Designing a minibinder against a bacterial SCO family protein

The surface to be covered on this bacterial SCO family protein is made of two helical stretches and their neighbouring loops. It combines hydrophobic patches with polar and charged side chains, and the binder, an 82-residue miniprotein, meets it mainly through its second helix.

Target sequence: MQNKLTQSAAKLLLAVAVLAGCQSRDSSFKGTELPEMEFKDFTLTDQNGQRFTLGEQEGKVTLMFFGFTYCPDVCPLTLSTWKKVRESLTEDEAQKVEFVYITVDPERDTPEKLKAHLAVFHPDFIGLTGTQEELQPVYAGYGVYREKDQISDSATGYLVNHTASIYLLDRNGIWKLKHSNDARPEDIVHDIRLLLKY

Starting binder sequence: KISDYIDELDEKGYDEEFRKLVIFQIFLNYLFDDPESEAFEKFGLEFDEEDKGFKKIINDPEVGKEFMEENIDKIEEFLREQ

Backbone model:
């Protein structure tokens, strides 16, 4: 305790405020805070055919979304929001932020197809795919629901029902926050900047 | 059916920039699904051509954006006929 705090109830209240302050600083986030999560590494294949390992992205804030190239509008809306977020960052900030889109439909989403899909919105976006064995632990680790929905009159042949949240990982790669897919870009930028401070 | 999808997109009232991006995304999916499509000839694309064809559009963001902006009305017309 500080010297002023070794006296009376005010010093006790300050000690309590310091502990609560540390916790309450995180309460200024606009997104939904998660309980303390463990680091959950993974390695997948990016849109350029290169290996992407989350643990090698140390020091960067990561936005994650689970989607697919045939998604009707939730995924394009999310990517449009990401475009606005990316454009709101300074270049110095952007070097410390990654936008990571992980397919829930690896059977149709090749690296090249993901690259084409994401580049429509911004060239800096990273698309990840992999084998079922590589992807299933990632889905389980981040609580991702997915289920094929066969649509007889669909041009795409089938859709995939899936979780539509935007995940924010802190600079240690730990899942800290989530936003709904319709979150305002400003709220996401706000949370990115907070995560970059820590 | 693609025409129905575009109509549903229009019913939601998205701005023009977003609309173009979605239509172009549908077009890219169409081309990936059928590398032998007559669309490649119609739009002056070659699937295997790295420097001036489809591969250039998907690998170079500025080329892809310019192609989209120059061809979006023709792309939509084509897609609505599919």
């Amino acid at each position: 305790m500080q010297n002023k705090l070794t006296q009376s109830a005010a010093k006790l209240l300050l000690a309590v405020a310091v502990l609560a302050g540390c916790q309450s600083r995180d309460s200024s986030f606009k997104g939904t805070e998660l309980p303390e999560m463990e680091f959950k590494d993974f390695t997948l294949t990016d849109q350029n055919g290169q290996r992407f390992t989350l643990g090698e992205q140390e020091g960067k804030v990561t936005l994650m979304f689970f989607g697919f190239t045939y998604c009707p509008d939730v995924c394009p809306l999310t990517l449009s929001t990401w475009k606005k977020v990316r454009e709101s960052l300074t270049e110095d900030e952007a070097q410390k932020v990654e936008f990571v889109y992980i397919t829930v439909d690896p059977e149709r989403d090749t690296p090249e197809k993901l690259k084409a899909h994401l580049a429509v919105f911004h060239p800096d976006f990273i698309g990840l795919t992999g084998t079922q064995e590589e992807l299933q632990p990632v889905y389980a680790g981040y609580g991702v629901y997915r289920e094929k929905d066969q649509i007889s009159d669909s041009a795409t042949g089938y859709l995939v029902n899936h979780t539509a949240s935007i995940y924010l990982l802190d600079r240690n790669g730990i899942w800290k926050l989530k936003h709904s897919n319709d979150a305002r870009p400003e709220d996401i930028v706000h949370d990115i900047r907070l995560l970059l401070k820590y | 059916k693609i025409s129905d999808y575009i109509d549903e997109l229009d019913e939601k009232g998205y701005d023009e920039e977003f609309r173009k991006l979605v239509i172009f995304q549908i077009f890219l999916n169409y081309l990936f699904d059928d590398p032998e499509s007559e669309a490649f000839e119609k739009f002056g694309l070659e699937f295997d051509e790295e420097d001036k064809g489809f591969k250039k559009i998907i690998n170079d963001p500025e080329v892809g954006k310019e192609f989209m902006e120059e061809n979006i009305d023709k792309i939509e017309e084509f897609l609505r006929e599919q």

All structures and outcomes here come from computation, with nothing measured at the bench. Each design changes the binder and is compared with the incumbent, the best design so far.

The thing to know about Leu21Ile is that it is predicted to leave the interaction about where it was. Isoleucine lies against target Val120 and Phe121 just as leucine does, so the patch seems to accept either isomer. The starting design remains the incumbent.

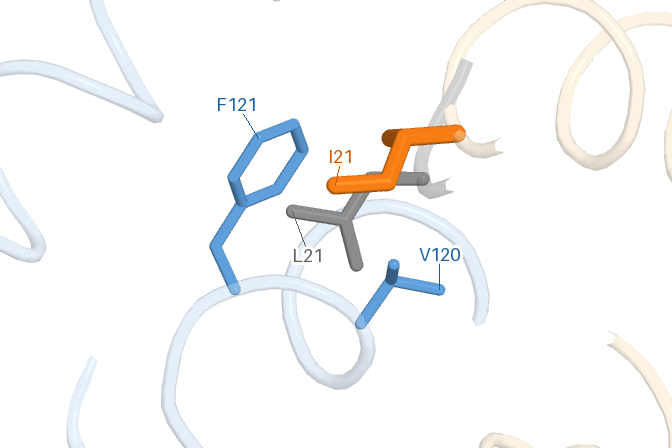
Leu21Ile beside target Val120 and Phe121, with the old side chain gray, the new one orange and target residues blue. These views use one predicted model apiece and draw its polar contacts as dashes; some don't hold up in repeat predictions, and the text doesn't count them.

For predicted binding, Phe18Val with Asn29Met is very harmful. Phe18 covers target Pro76, Leu77 and Ser80, whereas valine reaches only Ser80. Asn29 hydrogen-bonds to the backbone of target Thr69 and rests on Tyr70; methionine gives up both for packing against Thr69, Ala116 and His117. Either change could account for the loss.

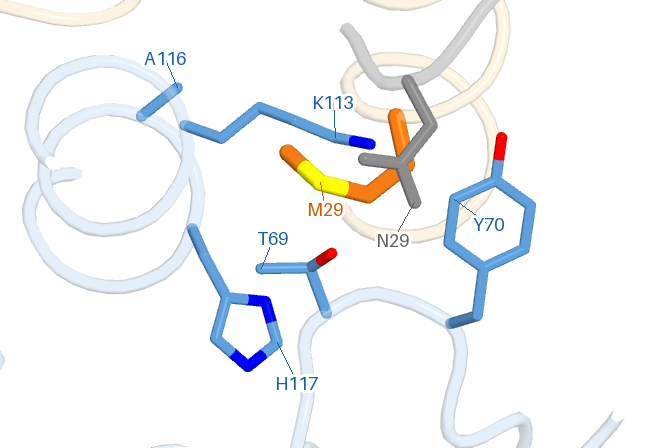
Asn29Met with target Thr69, Tyr70, Lys113, Ala116 and His117.

The modelled consequence of Phe24Ile with Asn29Tyr is much weaker binding. Isoleucine still touches target Val120 and tyrosine still touches target Tyr70, but the hydrogen bond to the target's Thr69 backbone disappears. Losing that bond in two poor designs suggests it matters, although neither isolates position 29.

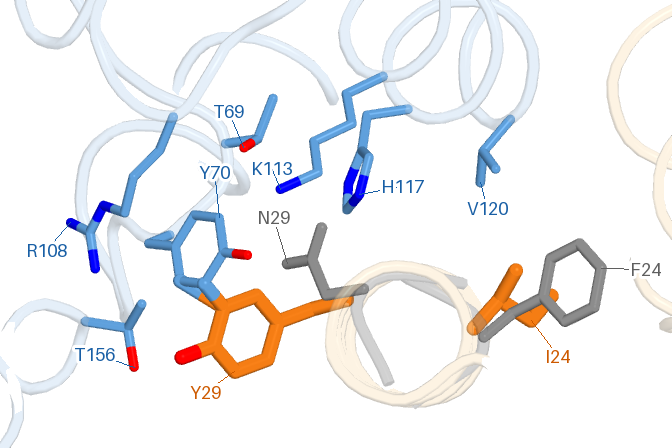
Asn29Tyr and Phe24Ile with target residues including Thr69, Tyr70 and Val120.

On Lys12Asp with Lys55Glu, the computed verdict is a loss. The lysines form salt bridges with target Asp73 and Glu112, respectively, and neither replacement holds a steady contact. Placing acids opposite acids is the likely problem, though we cannot divide the cost between them.

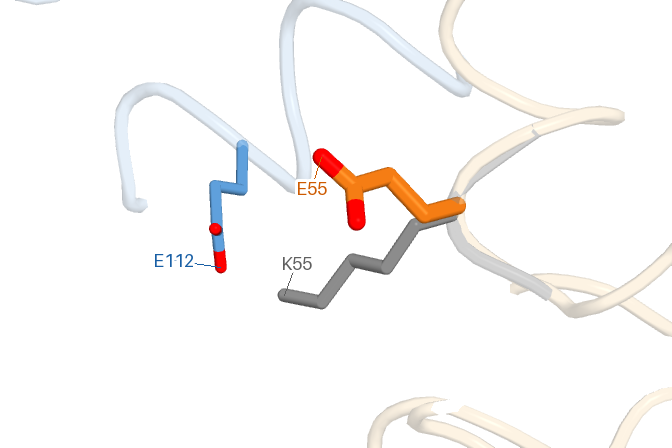
Lys55Glu and target Glu112.

Predicted affinity for the Tyr5Arg and Phe47Lys variant goes up. Tyr5 packs against target Pro72 and hydrogen-bonds to its backbone, while arginine only grazes Tyr70 and Pro72 in this model. Position 47, in a binder loop, has no steady target contact before or after. The contacts do not explain the gain, and neither change can claim it alone. Both enter the new incumbent.

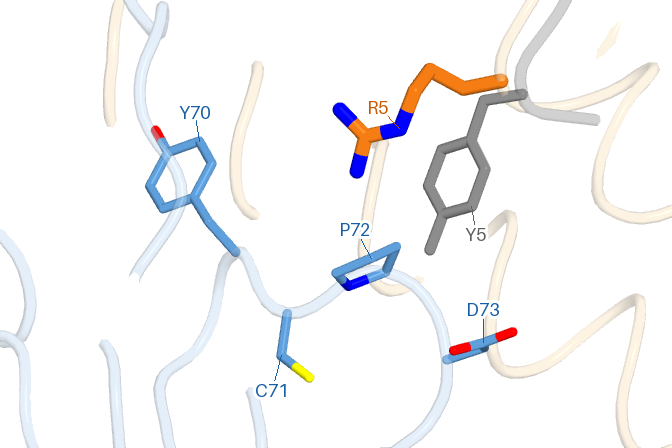
Tyr5Arg with target Tyr70, Cys71, Pro72 and Asp73.

The thing to know about Asp33Tyr is that it greatly weakens the modelled interaction. Aspartate does two jobs, hydrogen-bonding to target Tyr70 and forming a salt bridge with target Lys113. The bulky, neutral tyrosine does neither and merely brushes Tyr70, which suggests that a compact acid suits this spot.

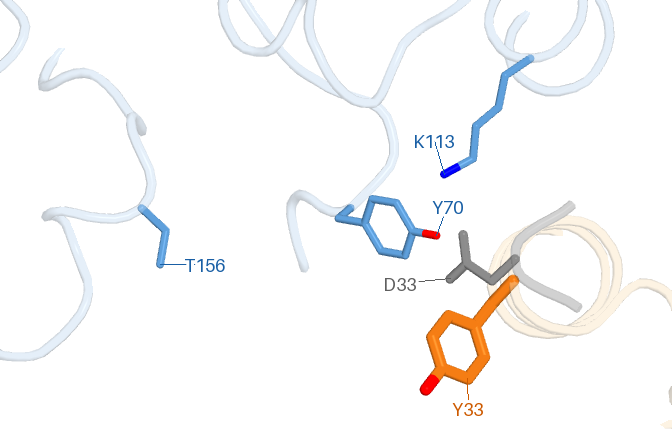
Asp33Tyr with target Tyr70, Lys113 and Thr156.

For predicted binding, Lys12Arg with Asp33Lys is harmful. Arginine keeps the salt bridge to target Asp73. Lys33 finds a hydrogen bond to the backbone of target Ala155, but loses both of the aspartate's interactions and brings positive charge near target Lys113. Position 33 is therefore the likelier cause.

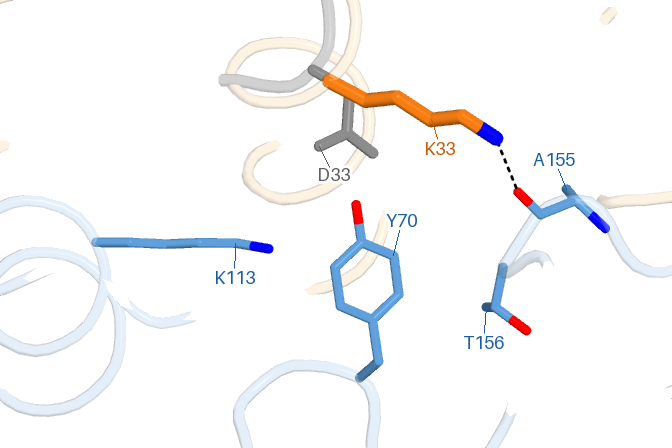
Asp33Lys with target Tyr70, Lys113, Ala155 and Thr156.

The computed consequence of Leu28Asp is sharply weakened binding. Leucine covers target Ala116; aspartate abandons it for a salt bridge with target Lys113, and binder Gln25 loses a hydrogen bond to target His117. A new ion pair evidently need not repay lost hydrophobic packing, perhaps because a carboxylate is costly to strip of water.

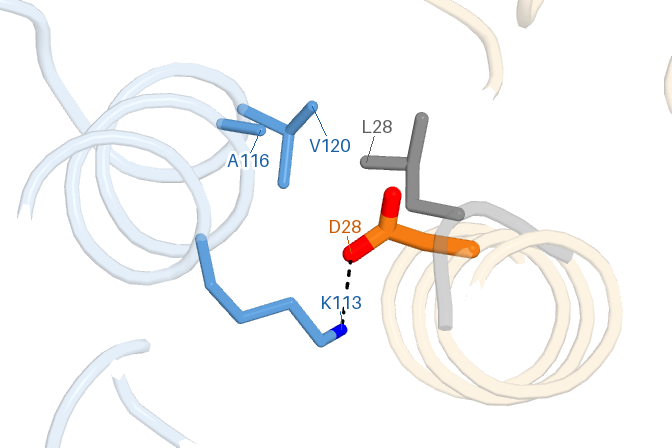
Leu28Asp with target Lys113, Ala116 and Val120.

On Leu21Met, the computed verdict is a gain. Methionine keeps the contacts with target Val120 and Phe121, while binder Phe18 now reaches Phe121 and binder Gln25 reaches Val120. A flexible, unbranched side chain may let its neighbours settle more closely than either leucine or isoleucine does. Met21 joins Arg5 and Lys47 in the incumbent.

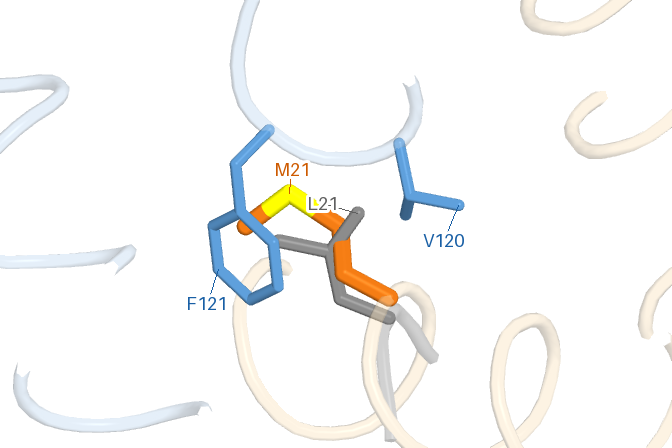
Leu21Met with target Val120 and Phe121.

Predicted affinity for the Leu28Phe variant stays about the same. The ring keeps leucine's contact with target Ala116 and extends to Val120. Set beside the aspartate result, this suggests that hydrophobic character matters more here than extra size. Leu28 stays.

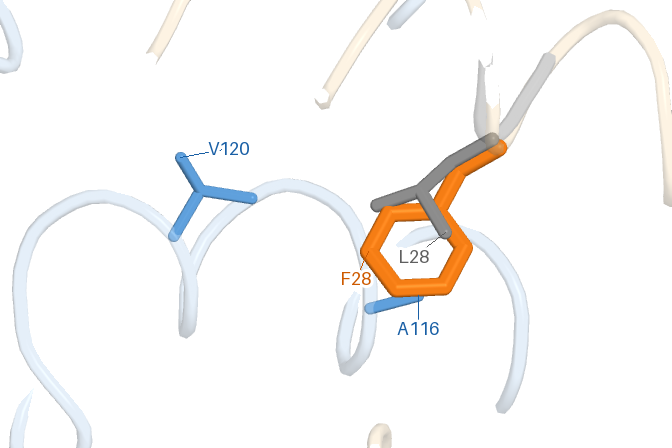
Leu28Phe with target Ala116 and Val120.

The thing to know about Gln25Tyr is that it weakens the predicted interaction. Glutamine hydrogen-bonds to both the side chain and backbone of target His117, and packs against His117, Val120 and Phe121. Tyrosine gains bonds to the target backbone at Phe68 and Thr69 but loses the His117 side-chain bond and the Val120 contact. Binder Val22 also leaves target Pro76, and binder Asp33 loses its bridge to target Lys113. The new bonds apparently do not cover the cost of this rearrangement.

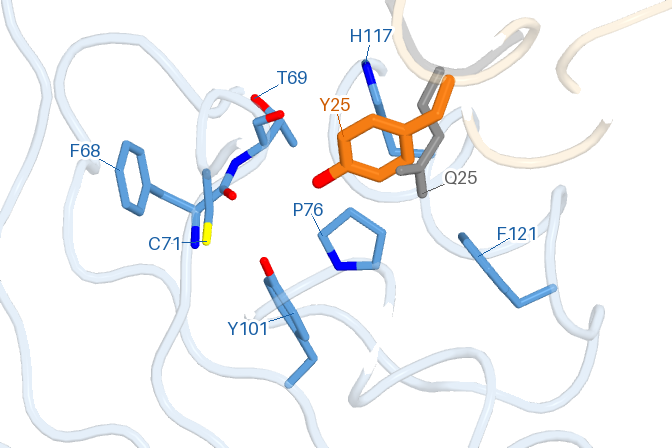
Gln25Tyr with target residues including Phe68, Thr69, His117 and Phe121.

For predicted binding, Tyr14Leu with Phe32Tyr is very harmful. In the incumbent, Tyr14 rests on target Leu77, and Phe32 lies across target Glu112, Lys113 and Ala116. The variant cannot be placed on the target with confidence, so there are no reliable new contacts to read, and the responsible change is unknown.

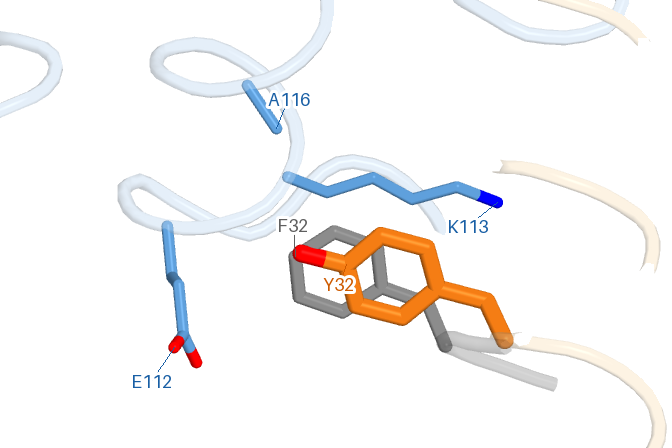
Phe32Tyr with target Glu112, Lys113 and Ala116.

The modelled consequence of Tyr14Arg is preserved binding. From the same binder loop, arginine keeps the contact with target Leu77 and adds a salt bridge to target Asp73. An aromatic ring thus seems dispensable, but the extra ion pair brings no clear benefit, and Tyr14 stays.

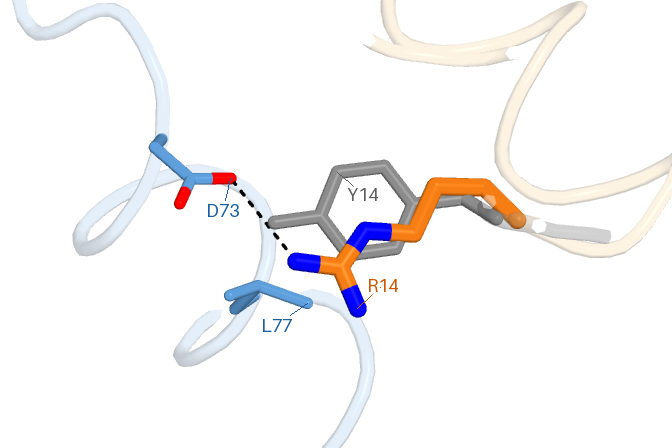
Tyr14Arg with target Asp73 and Leu77.

On Phe18Ser, the computed verdict is a heavy loss. The ring spans target Pro76, Leu77, Ser80 and Phe121, whereas serine makes only faint contact with Leu77, Ser80 and Lys84. Binder Met21 and Gln25 also lose touch with target Val120. Phe18 looks like a hydrophobic anchor, which fits the earlier loss in the design carrying valine here.

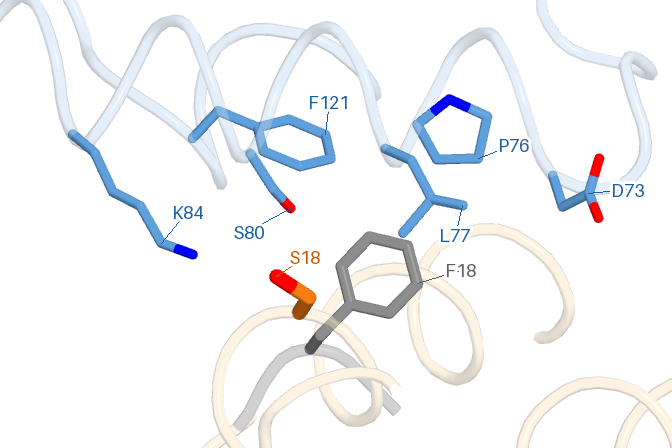
Phe18Ser with target residues including Pro76, Leu77, Ser80 and Phe121.

Predicted affinity for the Lys12Arg variant is essentially unchanged. Either basic residue forms the salt bridge with target Asp73, and Lys12 stays. This strengthens the inference that Asp33Lys causes the loss when the two are paired.

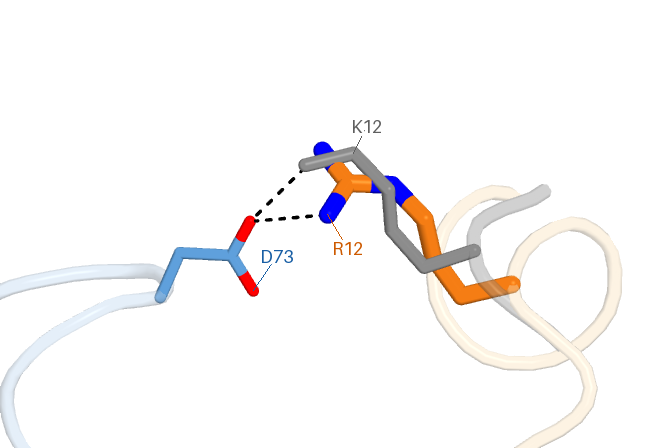
Lys12Arg and target Asp73.

The thing to know about Gln25Trp is that it leaves the predicted interaction roughly unaltered. Like tyrosine, tryptophan bonds to the backbone of target Thr69, gives up the His117 side-chain bond and the Val120 contact, and disrupts the same contacts of binder Val22 and Asp33. It also reaches target Pro76 and Leu79, and this broader packing may explain why it breaks even. Gln25 stays.

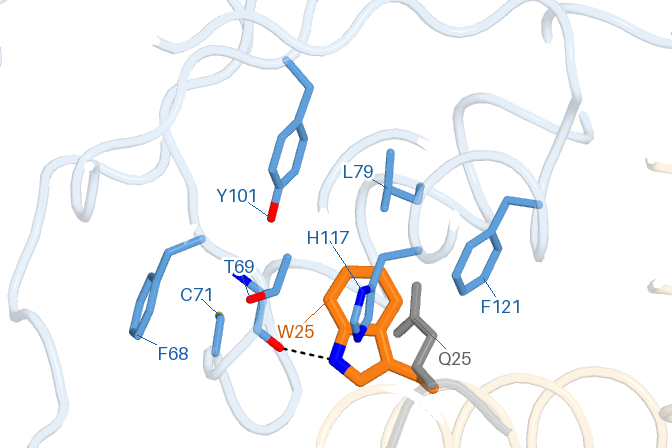
Gln25Trp with target residues including Thr69, Leu79, His117 and Phe121.

For predicted binding, Gln25Trp with Gly64Ala is harmful. Tryptophan makes the same contacts as it does alone, which points to Gly64Ala, at least in this pairing. Position 64, in the binder's fifth helix, has no steady target contact with either residue. Binder Ile58 loses its contact with target Glu112, so the added methyl group may act indirectly, by shifting the binder's own packing.

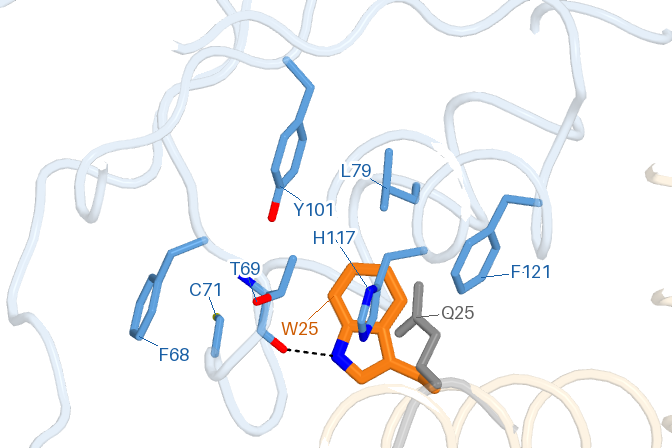
Gln25Trp, in the design that also carries Gly64Ala, with target Thr69, Leu79, His117 and Phe121.

The best design overall carries Tyr5Arg, Leu21Met and Phe47Lys. It is predicted to bind far better than the start, with a confidently modelled interface. In this model, binder Arg5 packs against target Pro72 and hydrogen-bonds to the backbone of Cys71 and Pro72, a closer engagement than it shows when first introduced.

Final binder sequence: KISDRIDELDEKGYDEEFRKMVIFQIFLNYLFDDPESEAFEKFGLEKDEEDKGFKKIINDPEVGKEFMEENIDKIEEFLREQ

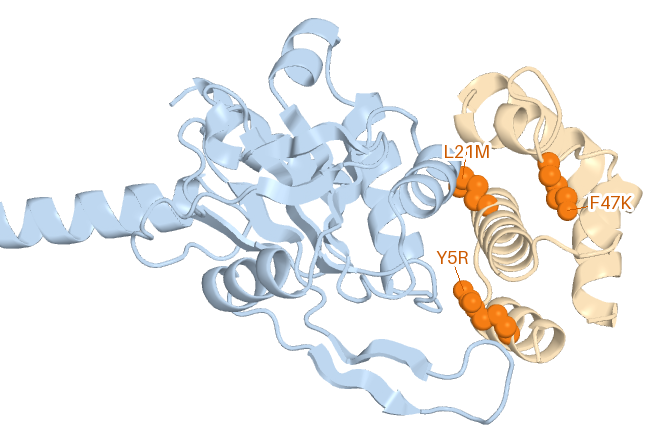
The final complex, with the target pale blue, the binder pale orange and side chains that differ from the start shown as orange spheres.

For this target, the predictions favor a hydrophobic face on the binder's second helix: phenylalanine at 18 over target Pro76, Leu77 and Phe121, methionine at 21 against target Val120 and Phe121, and leucine or phenylalanine at 28 over target Ala116. Binder position 25 takes glutamine or tryptophan better than tyrosine. Binder Phe24, Asn29 and Phe32 are prudent to keep, although they are only ever changed in pairs.

Around that face, the predictions favor complementary charge: an aspartate at binder position 33 for target Tyr70 and Lys113 and, less certainly, basic residues at 12 and 55 opposite target Asp73 and Glu112. Binder Arg5 and Lys47 are favored as a pair, and position 14 accepts tyrosine or arginine. The things to avoid are a small side chain at 18, an acid at 28, tyrosine or lysine at 33, acids at both 12 and 55, and alanine at 64 alongside Trp25. Extra contacts alone are a poor guide, since several designs gain them with no rise in predicted affinity.